A lone phenylalanine stands out in this binding site: it is the only aromatic residue on the site's helices, which otherwise present mostly acidic side chains. The site belongs to the DUF7684 domain-containing protein from Undibacterium. Every structure and every outcome described here is computed; nothing has been measured in an assay.

Target sequence: MNTAYLYTHPGSLNDQRLMSQNRYTHVLVIALTPASDQSRYEFCRKLVNDHLHYLMCWGAFAEEWEDSADEVICNVFESKSTPILTTSHSDETLEEVCWFAKYAALTANDEPRSLLIMEISERPEYAGAVEIVGADTGTAFDA

The starting binder is a 65-residue minibinder, which meets the target through its first two helices.

Starting binder sequence: MSENFTKRQKLVVARLASVYKYFVDAGSSPEETEKQVELHIKKKKRNFPGLTEEELYQVVLDYYK

This is the structural model for those sequences.
């Protein structure tokens, strides 16, 4: 899976440049800090586009980000022919949600998958999630 | 849709119905479609504390038609 990592400080949500050519089928939002309803909604408008198939949320604020993504999808993409799926994973480890993104976040399409990991936090901590997704982990992590 | 649902709950029902529609339109088996809808119901069940997962699934089916 082609995987990229971006970091956005919550104070910079309106300033984050998501290039129009950044076309990912999957997004994992790592949501570690609060943000206003308006800021989450406007940022989700940048994450959600015609190429997005699956948006997963992890971290202490995962449910709030899933909610905001659902609002954007309903308000802006209601008539999109391929619906955008959303989940929140607040009771899972980072390794479990990375496994979900790689193996369980299924779409009916056979298109090559690409994943954006978007960390929203006071400081970048989770660039290593790219390594976890890249690992060949068809088996348990230990013995 | 129930007139007793909040605006947020109505939105969530519509989102779950789009999951159902997605897998039906993709030609997935009824079993695979149900599995995927149940997965998403579990993730969104927090919005419906007064319903069981089975009751919410029926609400989704009624919304879809």
């Amino acid at each position: 899976m082609n995987t990229a990592y971006l970091y956005t400080h919550p104070g910079s949500l309106n300033d984050q440049r998501l290039m129009s050519q950044n076309r990912y089928t999957h997004v994992l939002v790592i949501a570690l800090t609060p943000a206003s309803d308006q800021s989450r909604y406007e940022f989700c408008r940048k994450l959600v586009n015609d190429h997005l198939h699956y948006l997963m949320c992890w971290g202490a604020f995962a449910e709030e980000w899933e909610d905001s993504a659902d609002e954007v999808i309903c308000n802006v993409f209601e008539s999109k022919s391929t619906p955008i799926l959303t989940t929140s994973h607040s009771d899972e480890t980072l390794e479990e949600v990375c496994w979900f993104a790689k193996y369980a976040a299924l779409t009916a399409n056979d298109e090559p998958r690409s994943l954006l990991i978007m960390e929203i936090s006071e400081r970048p901590e989770y660039a290593g999630a790219v390594e976890i997704v890249g690992a060949d982990t068809g088996t348990a992590f230990d013995a | 849709m129930s007139e007793n649902f909040t605006k947020r709950q109505k939105l969530v029902v519509a989102r779950l119905a789009s999951v159902y529609k997605y897998f039906v339109d993709a030609g997935s088996s009824p079993e695979e479609t149900e599995k995927q809808v149940e997965l998403h119901i579990k993730k969104k069940k927090r919005n419906f504390p007064g319903l069981t997962e089975e009751e919410l699934y029926q609400v989704v089916l009624d919304y879809y038609k």

The phenylalanine is target F100, and binder L39 packs against it. The acidic helix surface comprises target E63, E66, D67, D70 and E71. Binder R8, R15, K44 and R46 form salt bridges there. Beside it lie target strand residues L85, T86, T87 and S88, along with loop residues such as P83, T107 and A108. Binder Y22 and F23 pack on L85, while H40 and K43 hydrogen-bond to the strand's backbone.

The first mutant carries K44R/N47H, both on the binder's second helix. It ranks higher than the starting design and becomes the current lead. K44 already forms salt bridges with target E66 and D70 and hydrogen bonds to T86. R44 keeps all of these and also packs on E66. N47 has no steady target contact, whereas H47 hydrogen-bonds to D67. The added polar contacts probably suit this acidic surface, though the two replacements are not separated.

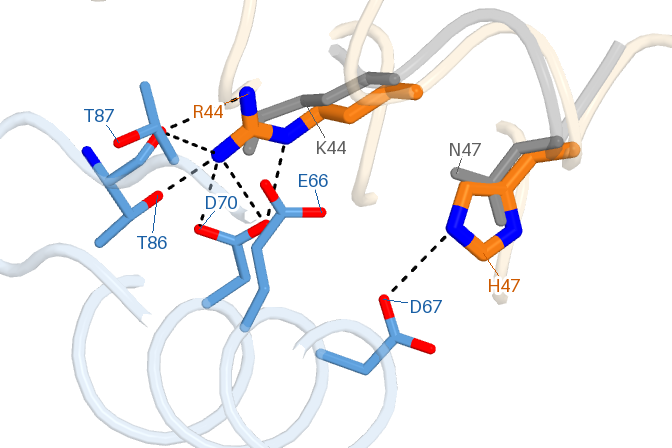
K44R/N47H beside target E66, D67, D70, T86 and T87, with the old side chains in gray, the new ones in orange and the target's residues in blue. Here and below, any dashes link polar atoms that lie close in one sampled model; the text goes by what most predictions agree on, which may be fewer bonds.

The next mutant combines R8F on the first helix with V59I on the third. It outperforms the current lead in silico and replaces it. R8 packs on target D67 and E71 and forms a salt bridge with E71; F8 gives up the charge pairing but still packs on both residues. Residue 59 has no steady target contact in either form. Phenylalanine's nonpolar bulk may serve better here than arginine's charge, but the contacts alone do not explain the gain, and V59I may contribute.

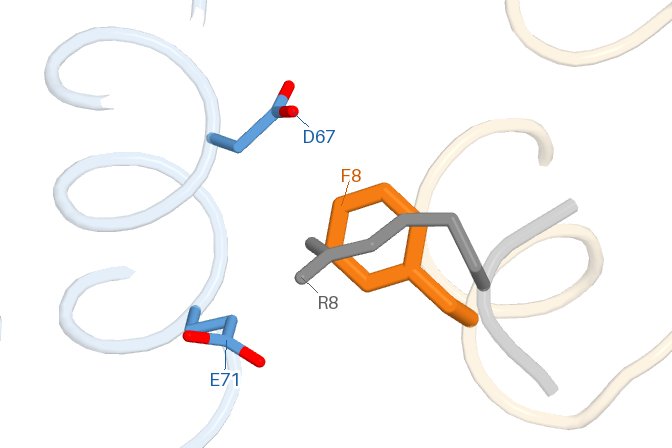
R8F beside target D67 and E71.

F8H/F23R alters two aromatic positions on the first helix. The mutant's predicted affinity is far lower, so the current lead stays. H8 still packs on D67 but loses E71. F23 packs on target L85, while R23 makes only marginal contact with L106. Exchanging nonpolar side chains for more polar ones is a likely reason, although this pair cannot show which replacement costs more.

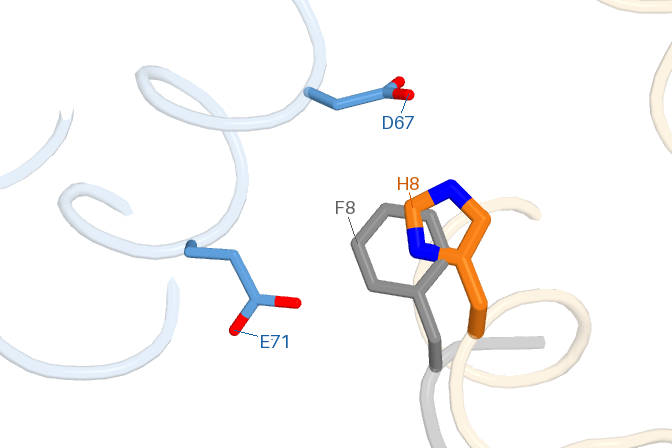
F8H beside target D67 and E71.

R46Y changes a single residue on the second helix, and the mutant ranks far lower than the current lead, which is kept. R46 packs on target E63, hydrogen-bonds to its backbone and forms salt bridges with E63, E66 and D67. The model does not place Y46 reliably, so its contacts cannot be read. Tyrosine is uncharged, and losing a positive charge among three acids plausibly accounts for much of the drop.

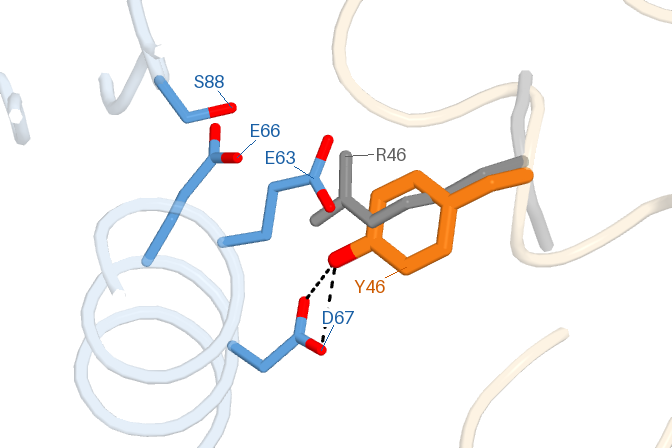
R46Y beside target E63, E66, D67 and S88.

L39M/R46G affects two second-helix positions and is predicted to weaken binding greatly; the current lead is unchanged. L39 packs on target F100, and R46 holds the acidic cluster. Neither M39 nor G46 is placed with confidence. Glycine has no side chain with which to replace arginine's contacts, which probably matters, but the share due to L39M remains unknown.

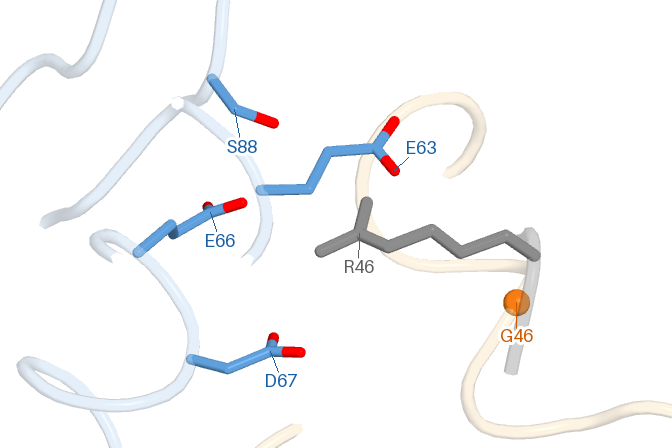
R46G beside target E63, E66, D67 and S88.

R15Q/S18D, on the first helix, underperforms by a wide margin in silico, and the current lead remains. R15 packs on target D70, I73 and C74, forms a salt bridge with D70, and hydrogen-bonds to T86 and the backbone of I84. S18 only grazes P83. The new side chains have no dependable placement. Glutamine cannot supply the charge that pairs with D70, a probable part of the loss; the effect of S18D is not isolated.

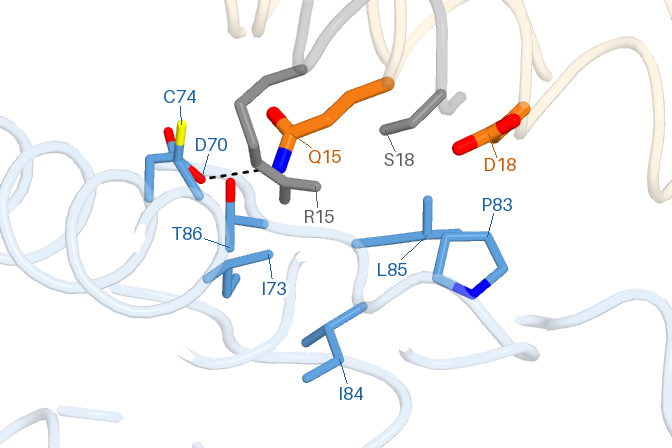
R15Q/S18D beside target D70, I73, C74, P83, I84, L85 and T86.

F8M/R46Y joins a first-helix replacement to one on the second helix. This mutant also ranks far lower, and the current lead carries on. M8 still packs on target D67 and E71. Y46 is placed this time: it packs on E63 and hydrogen-bonds to D67, but the salt bridges to E63, E66 and D67 are gone. K43 also loses its contacts with S88. The missing charge at position 46 is a reasonable explanation, while the cost of F8M, if any, stays hidden.

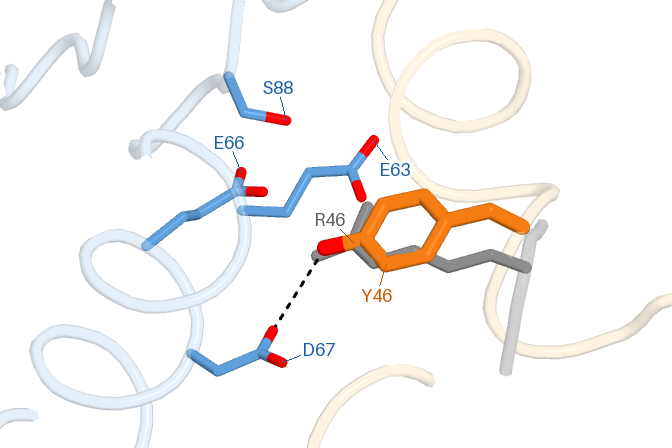
R46Y, from the F8M/R46Y mutant, beside target E63, E66, D67 and S88.

F8H now appears alone. Its predicted affinity is far lower than that of the current lead, which is retained. F8 packs firmly on target D67 and E71, and H8 barely reaches either. Histidine is also aromatic, but it is smaller and more polar than phenylalanine, which may be why it fills this position poorly. With no second replacement present, the loss belongs to F8H itself.

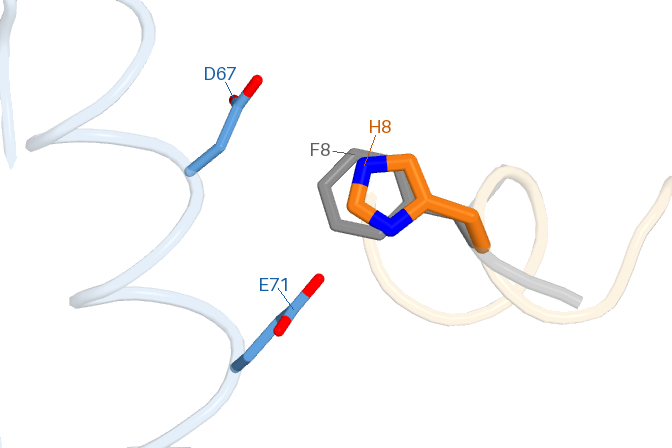
F8H beside target D67 and E71.

R15Y, a single first-helix replacement, ranks lower, a plain loss rather than a drastic one, and the current lead holds. Y15 still packs on target I73 and C74 and hydrogen-bonds to the backbone of I84 and T86. What disappears is the packing on D70 and the salt bridge with it. H40 also loses its hydrogen bond to Y54. An uncharged tyrosine apparently replaces some of arginine's role, but not its pairing with the acid.

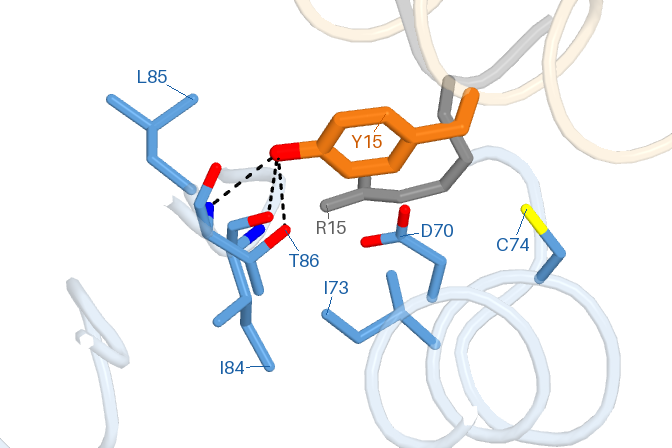
R15Y beside target D70, I73, C74, I84, L85 and T86.

R46K keeps a positive charge at position 46. Even so, the mutant underperforms by a large margin in silico, and the current lead stays in place. R46 combines packing and a backbone hydrogen bond at target E63 with salt bridges to E63, E66 and D67. K46 has no trustworthy placement. Charge alone therefore seems insufficient; arginine can form more hydrogen bonds than lysine, which may be what this acidic cluster rewards.

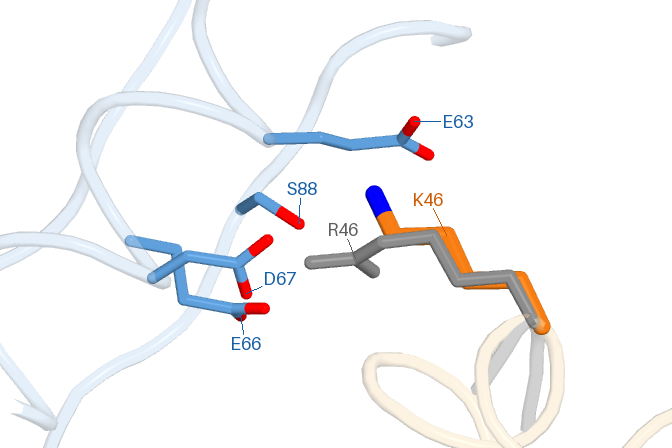
R46K, laid onto the earlier design's pose, beside target E63, E66, D67 and S88.

A14K lies on the first helix. The mutant is predicted to strengthen binding and becomes the current lead. A14 has no steady target contact, and K14 only brushes C74. So slight a contact does not explain the gain. Lysine's positive charge may suit the generally acidic surface nearby, but no salt bridge appears to confirm this.

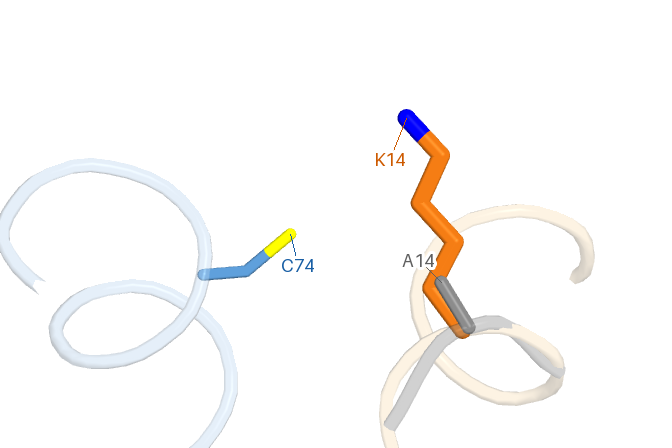
A14K beside target C74.

S18E/R46I pairs a first-helix replacement with one on the second helix. Its predicted affinity falls far below that of the current lead, which is kept. S18 now packs on target P83, while R46 retains its packing, hydrogen bond and salt bridges at the acidic cluster. Neither new side chain is confidently placed. Isoleucine cannot pair with E63, E66 or D67, a likely source of loss, though S18E could add to it.

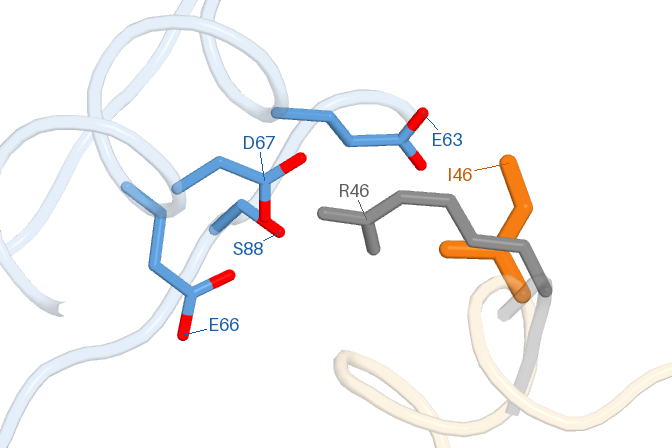
R46I beside target E63, E66, D67 and S88.

L11E/Y22N changes two first-helix contacts, and the mutant ranks far lower; the current lead is not displaced. L11 packs on target D70, E71 and C74, but E11 only grazes C74. Y22 packs on P83, L85, T107 and A108 and hydrogen-bonds to the backbone of A108; N22 reaches just L106 and T107. The whole pose shifts, and F8 moves from D67 and E71 to D70. Placing a negative charge near D70 and E71 is probably unfavorable, but the damage cannot be divided between the two replacements.

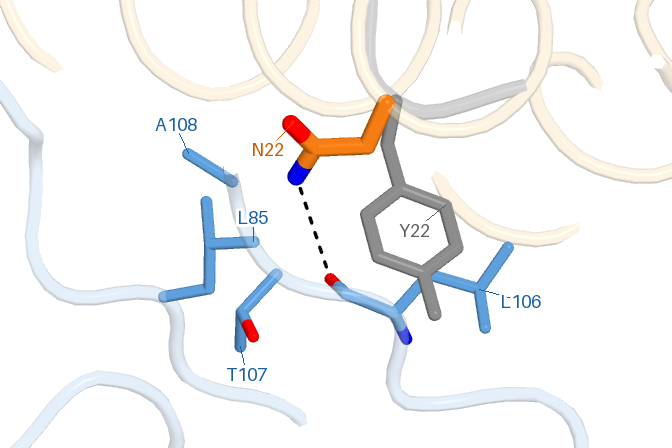
Y22N, with the old binder laid onto the new pose, beside target L85, L106, T107 and A108.

L39A shortens one second-helix side chain. It is predicted to weaken binding severely, leaving the current lead as it was. L39 packs on target F100, whereas A39 has no steady contact. Alanine is probably too small to cover the phenylalanine. Contacts elsewhere suffer too: V19 and F23 stop packing on L85. Because this replacement stands alone, the loss can be assigned to it.

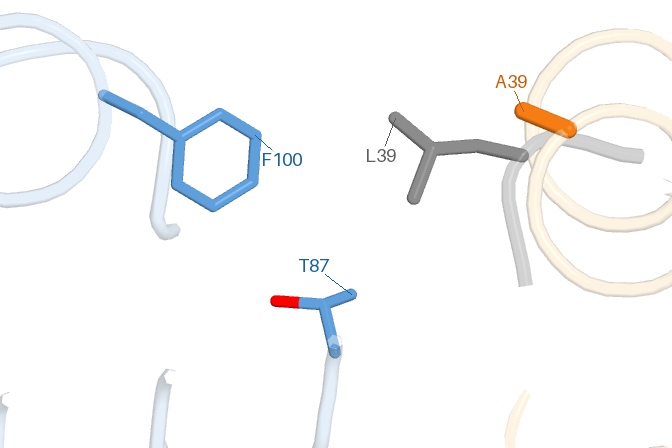
L39A beside target T87 and F100.

Y22L/R46E combines changes on the first and second helices and performs far worse in silico, so the current lead continues. Y22 supplies packing around target P83, L85, T107 and A108, plus a hydrogen bond to the backbone of A108. R46 pairs with E63, E66 and D67. Neither replacement is placed reliably. E46 would put a negative charge among acids, an expected source of repulsion; the effect of Y22L cannot be separated.

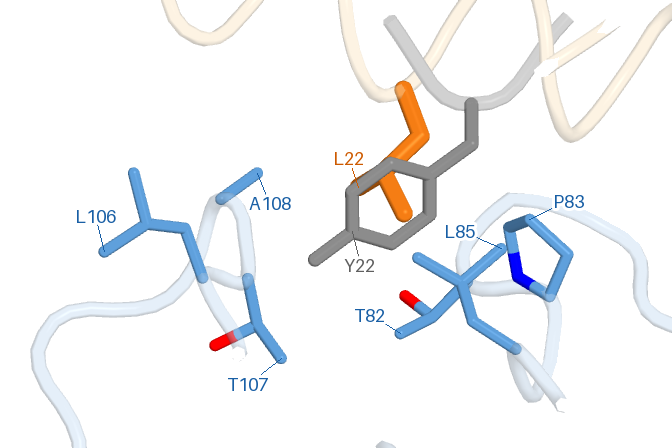
Y22L beside target T82, P83, L85, L106, T107 and A108.

F8L/K35F spans both contacting helices. The mutant ranks well below the current lead, which is retained. L8 loses the packing of F8 on target D67 and E71, and K35's marginal touch on D142 vanishes with F35. K43 and R44 also lose packing, on S88 and E66. Leucine is nonpolar but smaller than phenylalanine, so lost reach is a plausible reason, with the contribution of K35F unresolved.

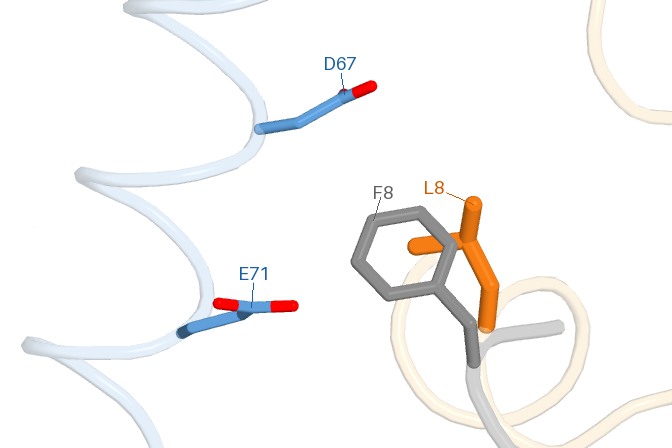
F8L beside target D67 and E71.

V19F/H40M produces essentially no change in predicted affinity, and the current lead is not replaced. F19 packs on target L85, just as V19 does. H40 hydrogen-bonds to Y54 and the backbone of T86 and packs on L85; M40 loses the hydrogen bonds but packs on L85 and T87. Added nonpolar packing may offset the lost polar contacts, though the pair does not reveal whether each replacement is neutral.

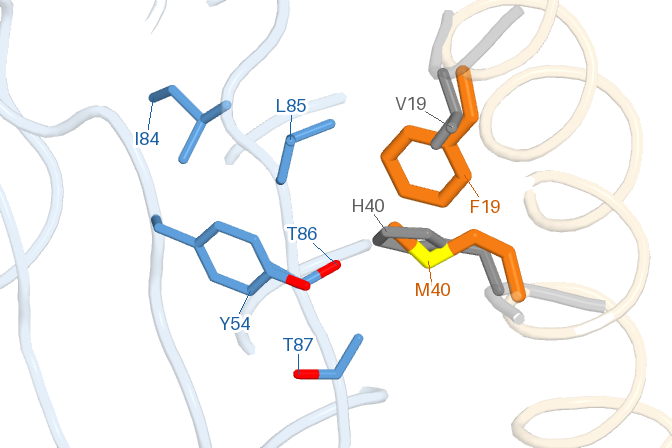
V19F/H40M beside target Y54, I84, L85, T86 and T87.

F8L/S18W alters two first-helix positions, and its predicted affinity is far lower; the current lead remains. L8 again has no steady contact with target D67 or E71. W18 keeps S18's packing on P83 and adds I73, yet this extra surface does not rescue the mutant. The smaller side chain at position 8 is a likely contributor, but S18W is not cleared of blame.

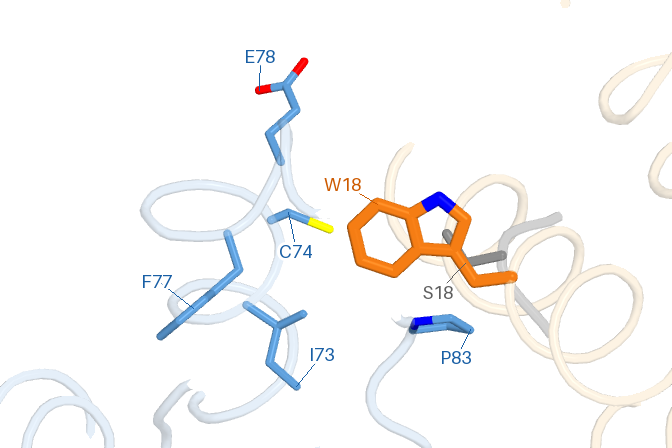
S18W beside target I73, C74, F77, E78 and P83.

The best design overall is thus the A14K lead, which also carries R8F, K44R, N47H and V59I. It ranks far higher than the starting design, and its predicted interface is confident.

Final binder sequence: MSENFTKFQKLVVKRLASVYKYFVDAGSSPEETEKQVELHIKKRKRHFPGLTEEELYQIVLDYYK

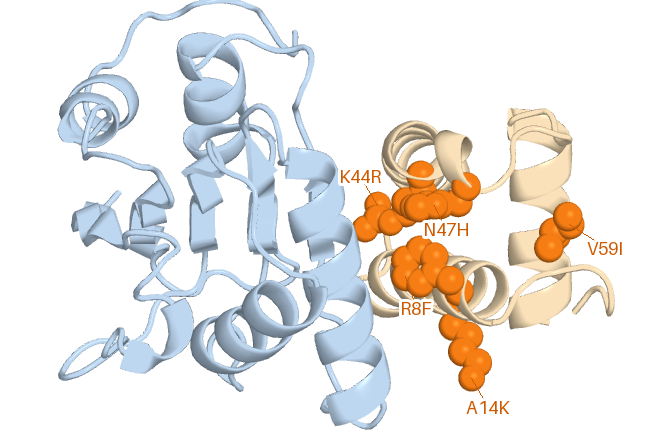
The whole final complex, with the target in pale blue, the binder in pale orange and the side chains that differ from the start as orange spheres.

The predictions favor a binder that meets this target's acidic helices with well-placed arginines. R46 is the clearest case: no replacement tried there holds up, and even lysine alone fails badly. R15 should also stay, since tyrosine loses the D70 salt bridge and ranks lower. R44 and H47 are favored as a pair, without separate credit.

Not every position beside an acid wants charge. Position 8 favors phenylalanine: histidine alone is much worse, and the mutants containing leucine or methionine also fail, though always with another replacement. Position 39 needs a nonpolar side chain large enough to cover F100; alanine is too small, and methionine remains unresolved. L11 and Y22 look worth keeping, but their replacements come only in combinations. Positions 19 and 40 appear more tolerant, at least when changed together as V19F/H40M.

The main things to avoid are negative charge facing the acidic helices, loss of arginine at position 46, and shortened side chains at the nonpolar contacts. A14K is a favored addition whose benefit the contacts leave largely unexplained.